The target is a bacterial cupin domain.

Target sequence: MQTRSFPSVPDGRSPAGAEVRVLVEGETGSMIHSTVAPGQVNRATVHATVSEFWHVLSGEGQIWRRDATGEETTDLVRGVSVDIPVGTAFQYRLATATLVRTC

Starting binder sequence: QTLSYLHFIIYPNDNAKIRAKATLTDERDEDGSFYLVQAMFRVEVGGETRYKYYQFYVPNPDDFIDAVIELIKEVIAEVEEALQ

Predicted structure:
């Protein structure tokens, strides 16, 4: 079992400067907190073997997602949750998010 | 086909355990494809736990495994140095 308080120092950073904190990490799953700087542009992304679930803690933005059946654009605001299943293309702008990645 | 997730558990000695999890992600823009490695480490030494996170690009998907192995070696070296 793990308990971790929110660390004052991030555990790492993205190339674009986002602060990344590992909240809890286990054998079959992990929960990661990301703080994204305003105005960052991310590339369209596809996870080949990883699914993600996002929950927005603060900030605002949008996420575009596309799979074999269609596409959707969703507002990212406090309290919104989205999934990004394996093979889903996505692109987003500005949000602070807590991410759970399972593999 | 392409391996895009790695999960290693390493015991550098009787008093330390390292869990490394890494993913390879395909990013795309008008200039082409970019390959992102995201690697998370849980490092246990005695009763104390630390976390490390790395995120960086590799030139192609075939570099994924080797890049993660180099990170694991670096983390092992840090653990071994801290015990001295």
């Amino acid at each position: 079992m793990q308990t971790r308080s929110f660390p004052s120092v991030p555990d790492g950073r993205s190339p674009a400067g986002a602060e990344v904190r590992v909240l809890v990490e286990g054998e079959t799953g992990s929960m990661i907190h990301s703080t994204v700087a305003p105005g960052q542009v991310n590339r369209a992304t596809v996870h080949a073997t990883v699914s993600e679930f996002w929950h927005v803690l603060s900030g605002e933005g949008q996420i575009w997602r596309r799979d074999a059946t269609g596409e959707e654009t969703t507002d990212l605001v406090r309290g919104v949750s989205v999934d990004i299943p394996v093979g889903t293309a996505f692109q987003y702008r500005l949000a602070t998010a807590t991410l759970v990645r399972t593999c | 086909q392409t391996l895009s997730y790695l999960h290693f558990i390493i015991y550098p000695n009787d008093n330390a355990k390292i869990r490394a999890k890494a993913t390879l992600t395909d990013e795309r823009d008008e200039d082409g494809s970019f390959y992102l490695v995201q690697a998370m480490f849980r490092v246990e030494v005695g009763g104390e736990t630390r976390y490390k996170y790395y995120q960086f690009y590799v030139p192609n998907p075939d570099d994924f495994i080797d890049a993660v192995i180099e990170l694991i070696k670096e983390v092992i070296a840090e653990v071994e140095e801290a015990l001295q």

All structures and binding effects described here are computed predictions, and experiments might show otherwise.

The first round makes the replacement D29L in the binder, and predicted affinity for the target falls sharply relative to the starting design. Asp29, on the binder's second strand, lies against target Arg43 and forms a salt bridge with it. With leucine there, the binder has no reliably modelled position on the target. Leucine cannot balance the arginine's charge, which suggests that this ion pair helps anchor the complex. Asp29 stays.

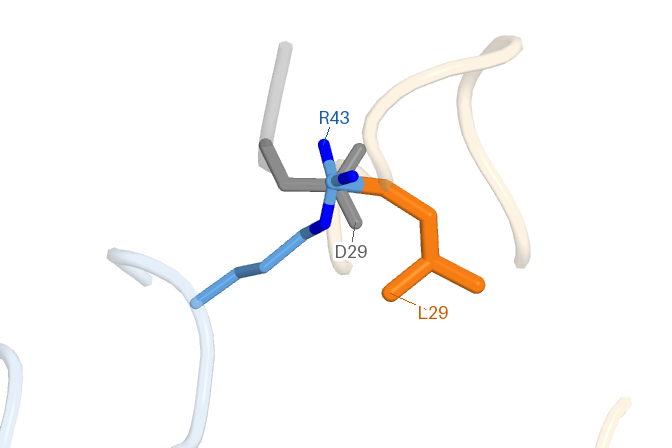
D29L beside target Arg43, with the old side chain in gray, the new one in orange and target residues in blue. Only one of the repeated predictions is pictured each time, with dashes for its possible hydrogen bonds; a bond that most other predictions lack is treated as absent in the text.

For E27T/R42N, the predicted direction of binding is downward. On the binder's second strand, Thr27 still touches target Arg43 and Thr45 but lacks the salt bridge that Glu27 makes with Arg43. On the third strand, Asn42 hydrogen-bonds to target Glu25, whereas Arg42 binds that residue's backbone and also reaches Gln2. The lost ion pair is a plausible cause, although either replacement could contribute, and neither is kept.

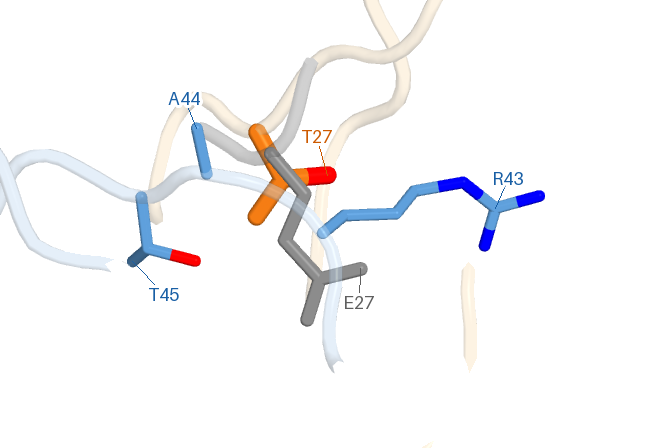
E27T with target Arg43, Ala44 and Thr45.

The M40I form of the binder is predicted to grip the target more tightly. Met40, on the third strand, rests against target Val22, Glu25, Ser30 and Ile32. Isoleucine keeps only the hydrophobic partners, Val22 and Ile32, while binder Lys21 gains a hydrogen bond to target Ser30. A shorter, branched side chain may fit this greasy patch well and leave the serine free for a polar partner. This becomes the best design so far.

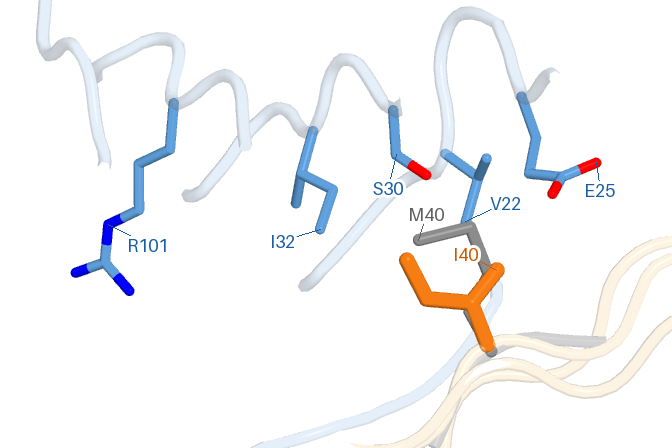
M40I with target Val22, Glu25, Ser30, Ile32 and Arg101.

R28Q brings no appreciable change in predicted binding. Both arginine and glutamine at this second-strand position form a backbone-to-backbone hydrogen bond with target Ala44. Such a bond does not directly involve the side chain, which probably explains the tolerance. Arg28 remains for now.

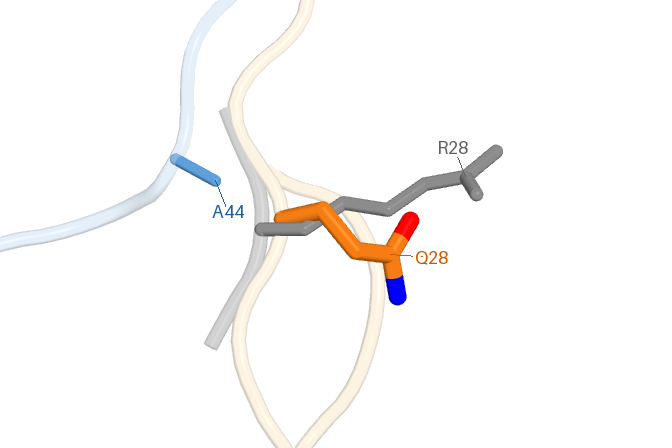
R28Q beside target Ala44.

Following Y5E, predicted affinity holds at about the level of the best design so far. Tyr5, on the binder's first strand, only grazes target Thr49 and Val50, whereas Glu5 hydrogen-bonds to Thr49. Binder Gln1 and Thr2 gain backbone bonds to target Val46, but Ser4 loses its bond to Thr49 and His7 leaves Glu27 of the target. The gains and losses appear to cancel, and the replacement is dropped.

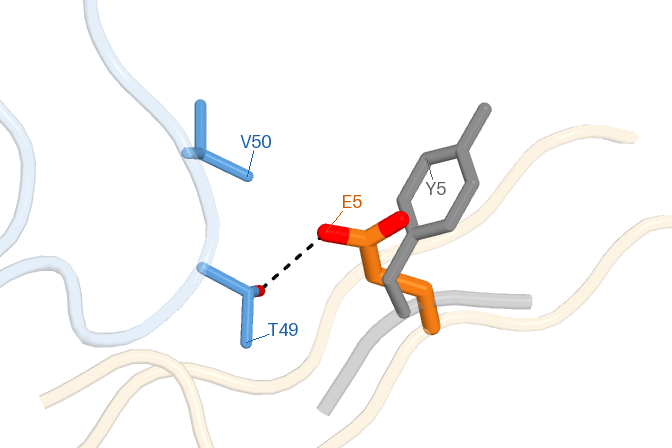
Y5E with target Thr49 and Val50.

With T23H/R28E, modelled binding moves upward. Binder His23 lies against target Val50 as the threonine did, and Glu28 preserves the backbone bond to Ala44. Elsewhere, binder Gln38 gains a hydrogen bond to target Arg101 and Ser4 loses its bond to Thr49. Histidine offers more surface, and an acid might suit the neighborhood of target Arg43, but the contacts do not clearly explain the gain or assign it to either replacement. Both are carried forward.

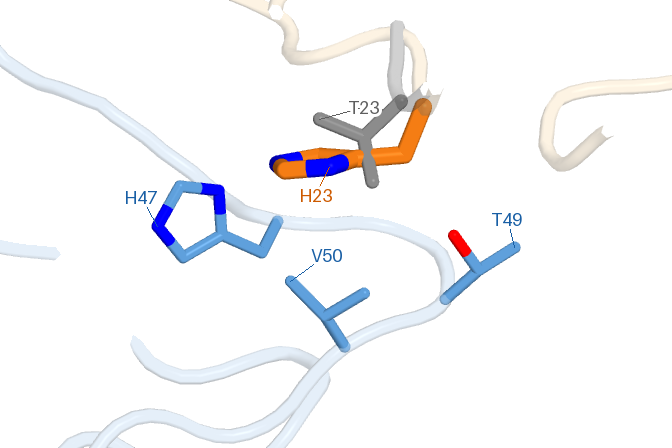
T23H with target His47, Thr49 and Val50.

The E27V/R42T binder is expected to hold the target less tightly than the best design so far. Val27 retains contact with target Arg43 and Thr45 but cannot form the salt bridge. Thr42 only brushes target Glu25, where the longer arginine lies against both Glu25 and Gln2. Binder Arg19 also loses its salt bridge to Glu25. As in the second round, removing these charged side chains together appears costly, and the pair is discarded.

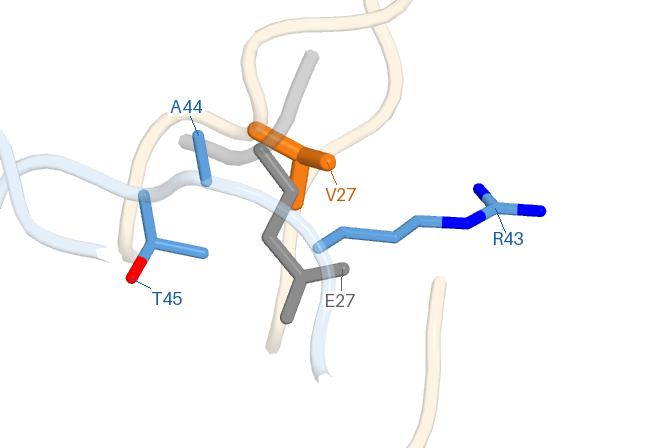
E27V with target Arg43, Ala44 and Thr45.

D26E/F34I gives a weaker predicted binder. Asp26, on the second strand, shares a backbone hydrogen bond with target Val46, and Glu26 loses it, making only slight contact with Ala44, Thr45 and Val46. On the third strand, Ile34 still touches target Arg43, but without the flat ring that phenylalanine can lay against an arginine. Either difference could matter, and neither replacement is retained.

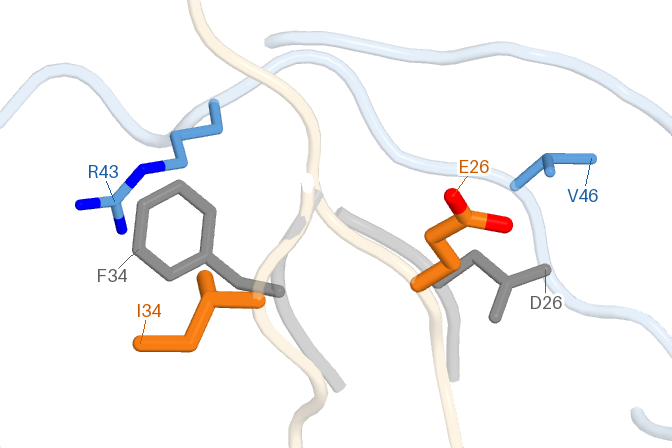
D26E and F34I with target Arg43 and Val46.

Computed affinity drops steeply after E28S/Q55D. Ser28 has no lasting contact with the target, so the backbone bond to Ala44 disappears. Its binder neighbors also suffer: Asp26 loses its bond to target Val46, and Glu27 its salt bridge to Arg43. On the fourth strand, Asp55 touches target Ser14 and Pro15 just as glutamine does. The second strand seems to loosen from the target, although a new charge beside the proline may also be unfavorable. Both replacements are rejected.

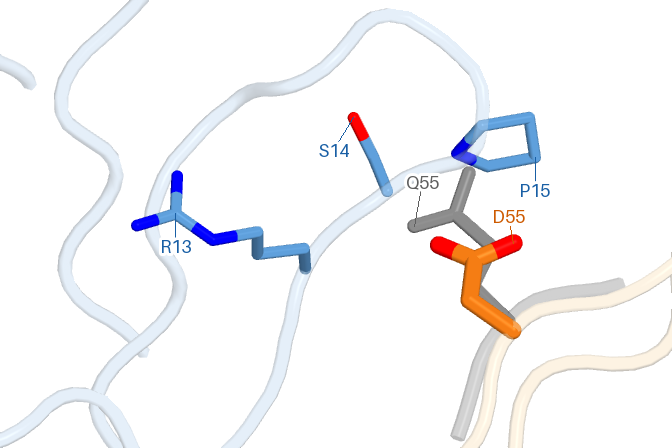
Q55D with target Arg13, Ser14 and Pro15.

For E27D/Y53F, predicted binding trends downward. Binder Asp27 keeps the negative charge and hydrogen-bonds to target Thr45, yet it forms no salt bridge with Arg43, presumably because it is too short. Phe53, on the fourth strand, preserves the tyrosine's backbone bond to target Asp11 and its contacts with Gly12 and Val20, and adds Arg13. The missing ion pair is again a likely factor, though the lost tyrosine hydroxyl may count too. The pair is not kept.

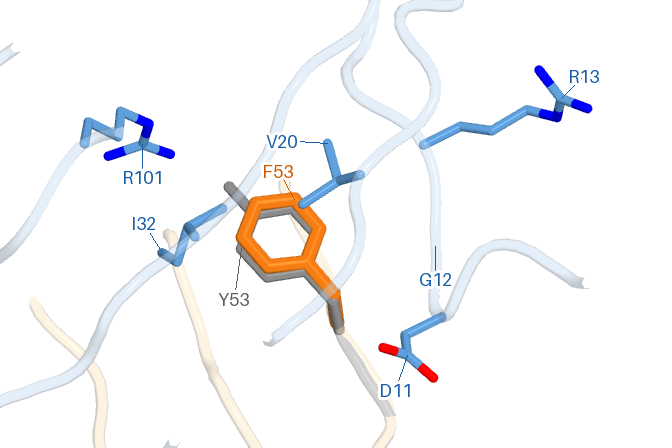
Y53F with target Asp11, Gly12, Arg13, Val20, Ile32 and Arg101.

The D26R/F34I form has a looser modelled grip on the target. Binder Arg26 keeps the backbone bond to target Val46, and Ile34 still touches Arg43, so the contacts offer no direct explanation. Both variants containing F34I fare worse, which casts suspicion on the loss of the ring, but each also removes Asp26. The binder keeps Asp26 and Phe34.

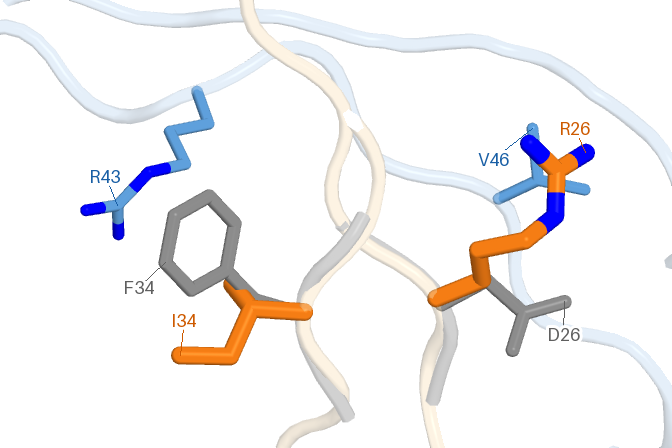
D26R and F34I with target Arg43 and Val46.

S4K yields a better predicted binder. In this loop near the binder's N terminus, serine and lysine both make a backbone hydrogen bond to target Thr49, but lysine also rests against Ala48. The gain may therefore come from its long aliphatic stem, since no salt bridge appears. Lys4 joins the best design so far.

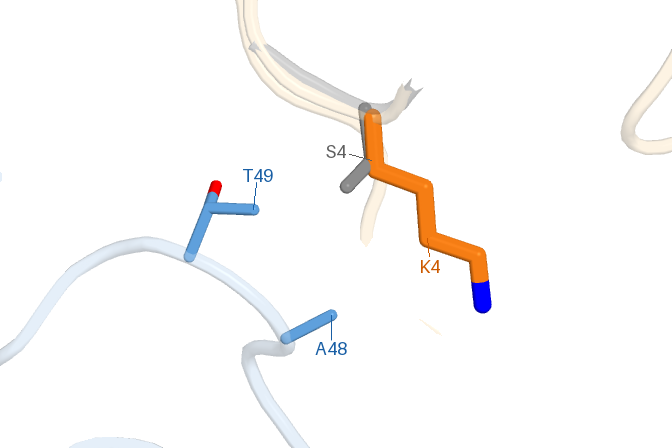
S4K with target Ala48 and Thr49.

Predicted affinity is essentially maintained following L24F/Y51K. Binder Phe24 forms a backbone bond with target Ala48, which leucine scarcely reaches. On the fourth strand, Lys51 keeps the tyrosine's contacts with target Gln2, Arg4, Asp11, Val22 and Glu25 and adds a hydrogen bond to the Leu23 backbone. It also puts a positive charge near Arg4, while target Glu25 swaps its salt bridge with binder Lys21 for one with Arg42. These effects may offset one another, and neither replacement is adopted.

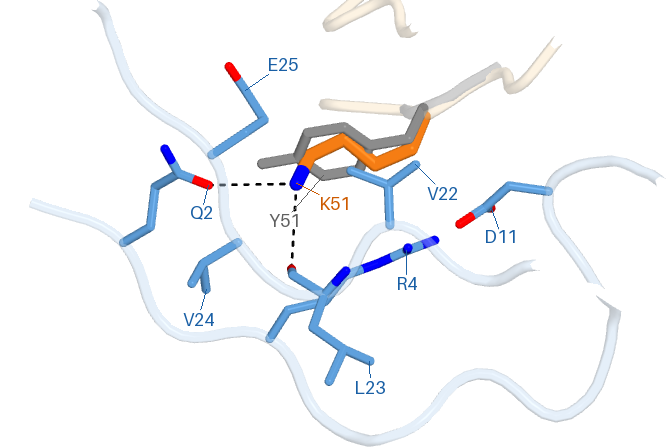
Y51K with target Gln2, Arg4, Asp11, Val22, Leu23, Val24 and Glu25.

With Y5H/T25R, computed binding shows no clear movement. Binder His5 gains a hydrogen bond to target Thr49 but gives up the tyrosine's contacts with Val50 and Cys103. On the second strand, Arg25 adds contact with target Thr45, loses the threonine's hydrogen bond to His47 and sits near the like-charged Arg101. The exchange appears roughly even, so Tyr5 and Thr25 remain.

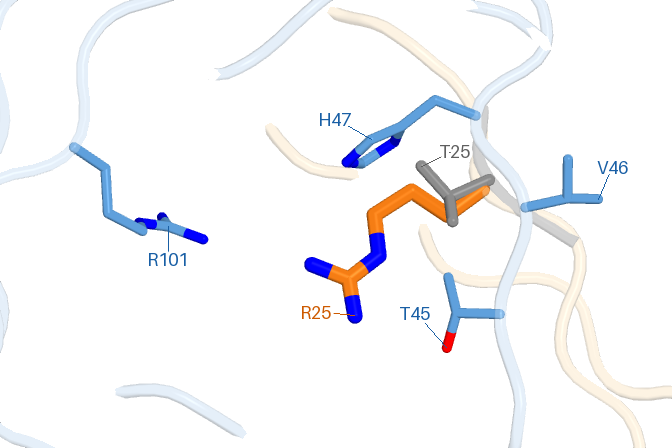
T25R with target Thr45, Val46, His47 and Arg101.

The R19Y binder is predicted to grip the target about as tightly as the best design so far. Arg19, on the second strand, forms a salt bridge with target Glu25, whereas tyrosine makes no persistent contact. Binder Arg42 takes up a salt bridge with the same glutamate, which may compensate and suggests that the basic residues around it can substitute for one another. The replacement is set aside.

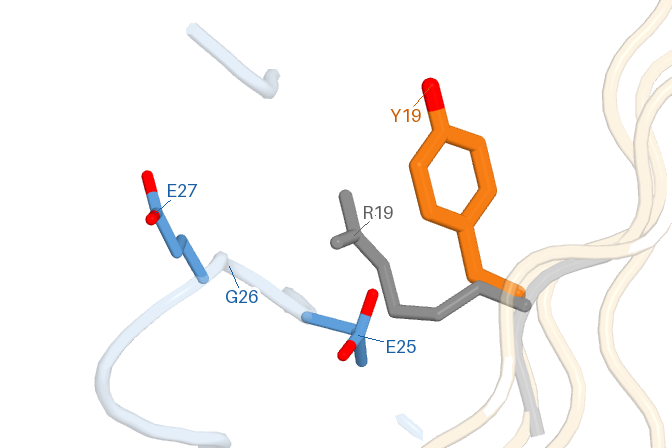
R19Y with target Glu25, Gly26 and Glu27.

K21R/K52H makes a stronger predicted binder. On the second strand, Arg21 preserves the lysine's salt bridge to target Glu25 and its hydrogen bonds to Ser30 and the Gly26 backbone, and it lies against Gly29 instead of bonding to it. Binder Arg19 loses its salt bridge to Glu25 but gains contact with target Gly26 and Glu27. Position 52, on the fourth strand, hardly meets target Asp11 before or after. The broad guanidinium group may suit this polar site, although a contribution from His52 cannot be excluded. Both are kept.

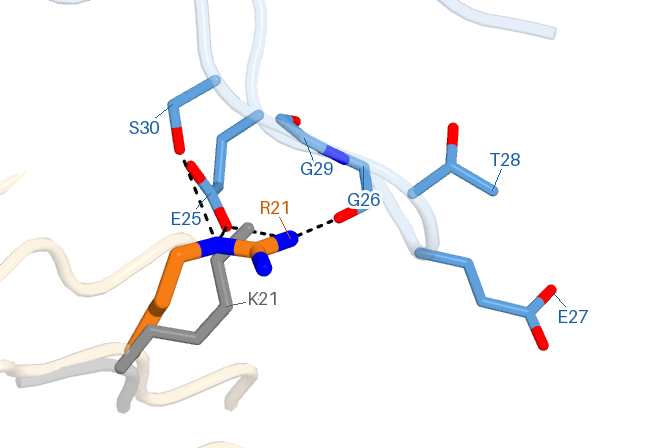
K21R with target Glu25, Gly26, Glu27, Thr28, Gly29 and Ser30.

The best design overall carries S4K/K21R/T23H/R28E/M40I/K52H. It is predicted to bind far better than the starting design, and its interface is modelled with confidence.

Final binder sequence: QTLKYLHFIIYPNDNAKIRARAHLTDEEDEDGSFYLVQAIFRVEVGGETRYHYYQFYVPNPDDFIDAVIELIKEVIAEVEEALQ

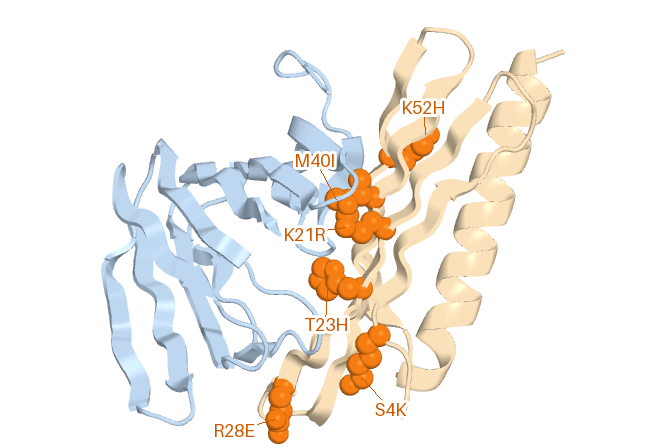
The final complex, with the target in pale blue, the binder in pale orange and side chains that differ from the start as orange spheres.

The predictions favor a binder whose second strand pairs with the target backbone, through position 26 to Val46 and position 28 to Ala44. Arginine, glutamine and glutamate all support the latter bond. Beside this pairing, target Arg43 is best served by the carboxylates of binder Asp29 and Glu27, with Phe34 and Tyr57 alongside. Around target Glu25 and Ser30, the predictions favor a long basic residue at binder position 21, supported by Arg42, while position 19 is more forgiving.

A compact hydrophobic side chain, isoleucine, is preferred at binder position 40 against target Val22 and Ile32. The fourth strand extends the interface, with Tyr51 near target Arg4, Tyr53 bonded to Asp11 and Arg101, and Gln55 against Ser14 and Pro15. Binder His23 covers target Val50 and Thr25 bonds to His47. Lysine is favored over serine at position 4, although its contacts are not evident in the final model.

The clearest change to avoid is replacing Asp29 with a hydrophobic residue such as leucine. The predictions also disfavor E28S with Q55D, shortening or neutralizing Glu27, and replacing Asp26 together with Phe34, although these lessons all rest on paired replacements.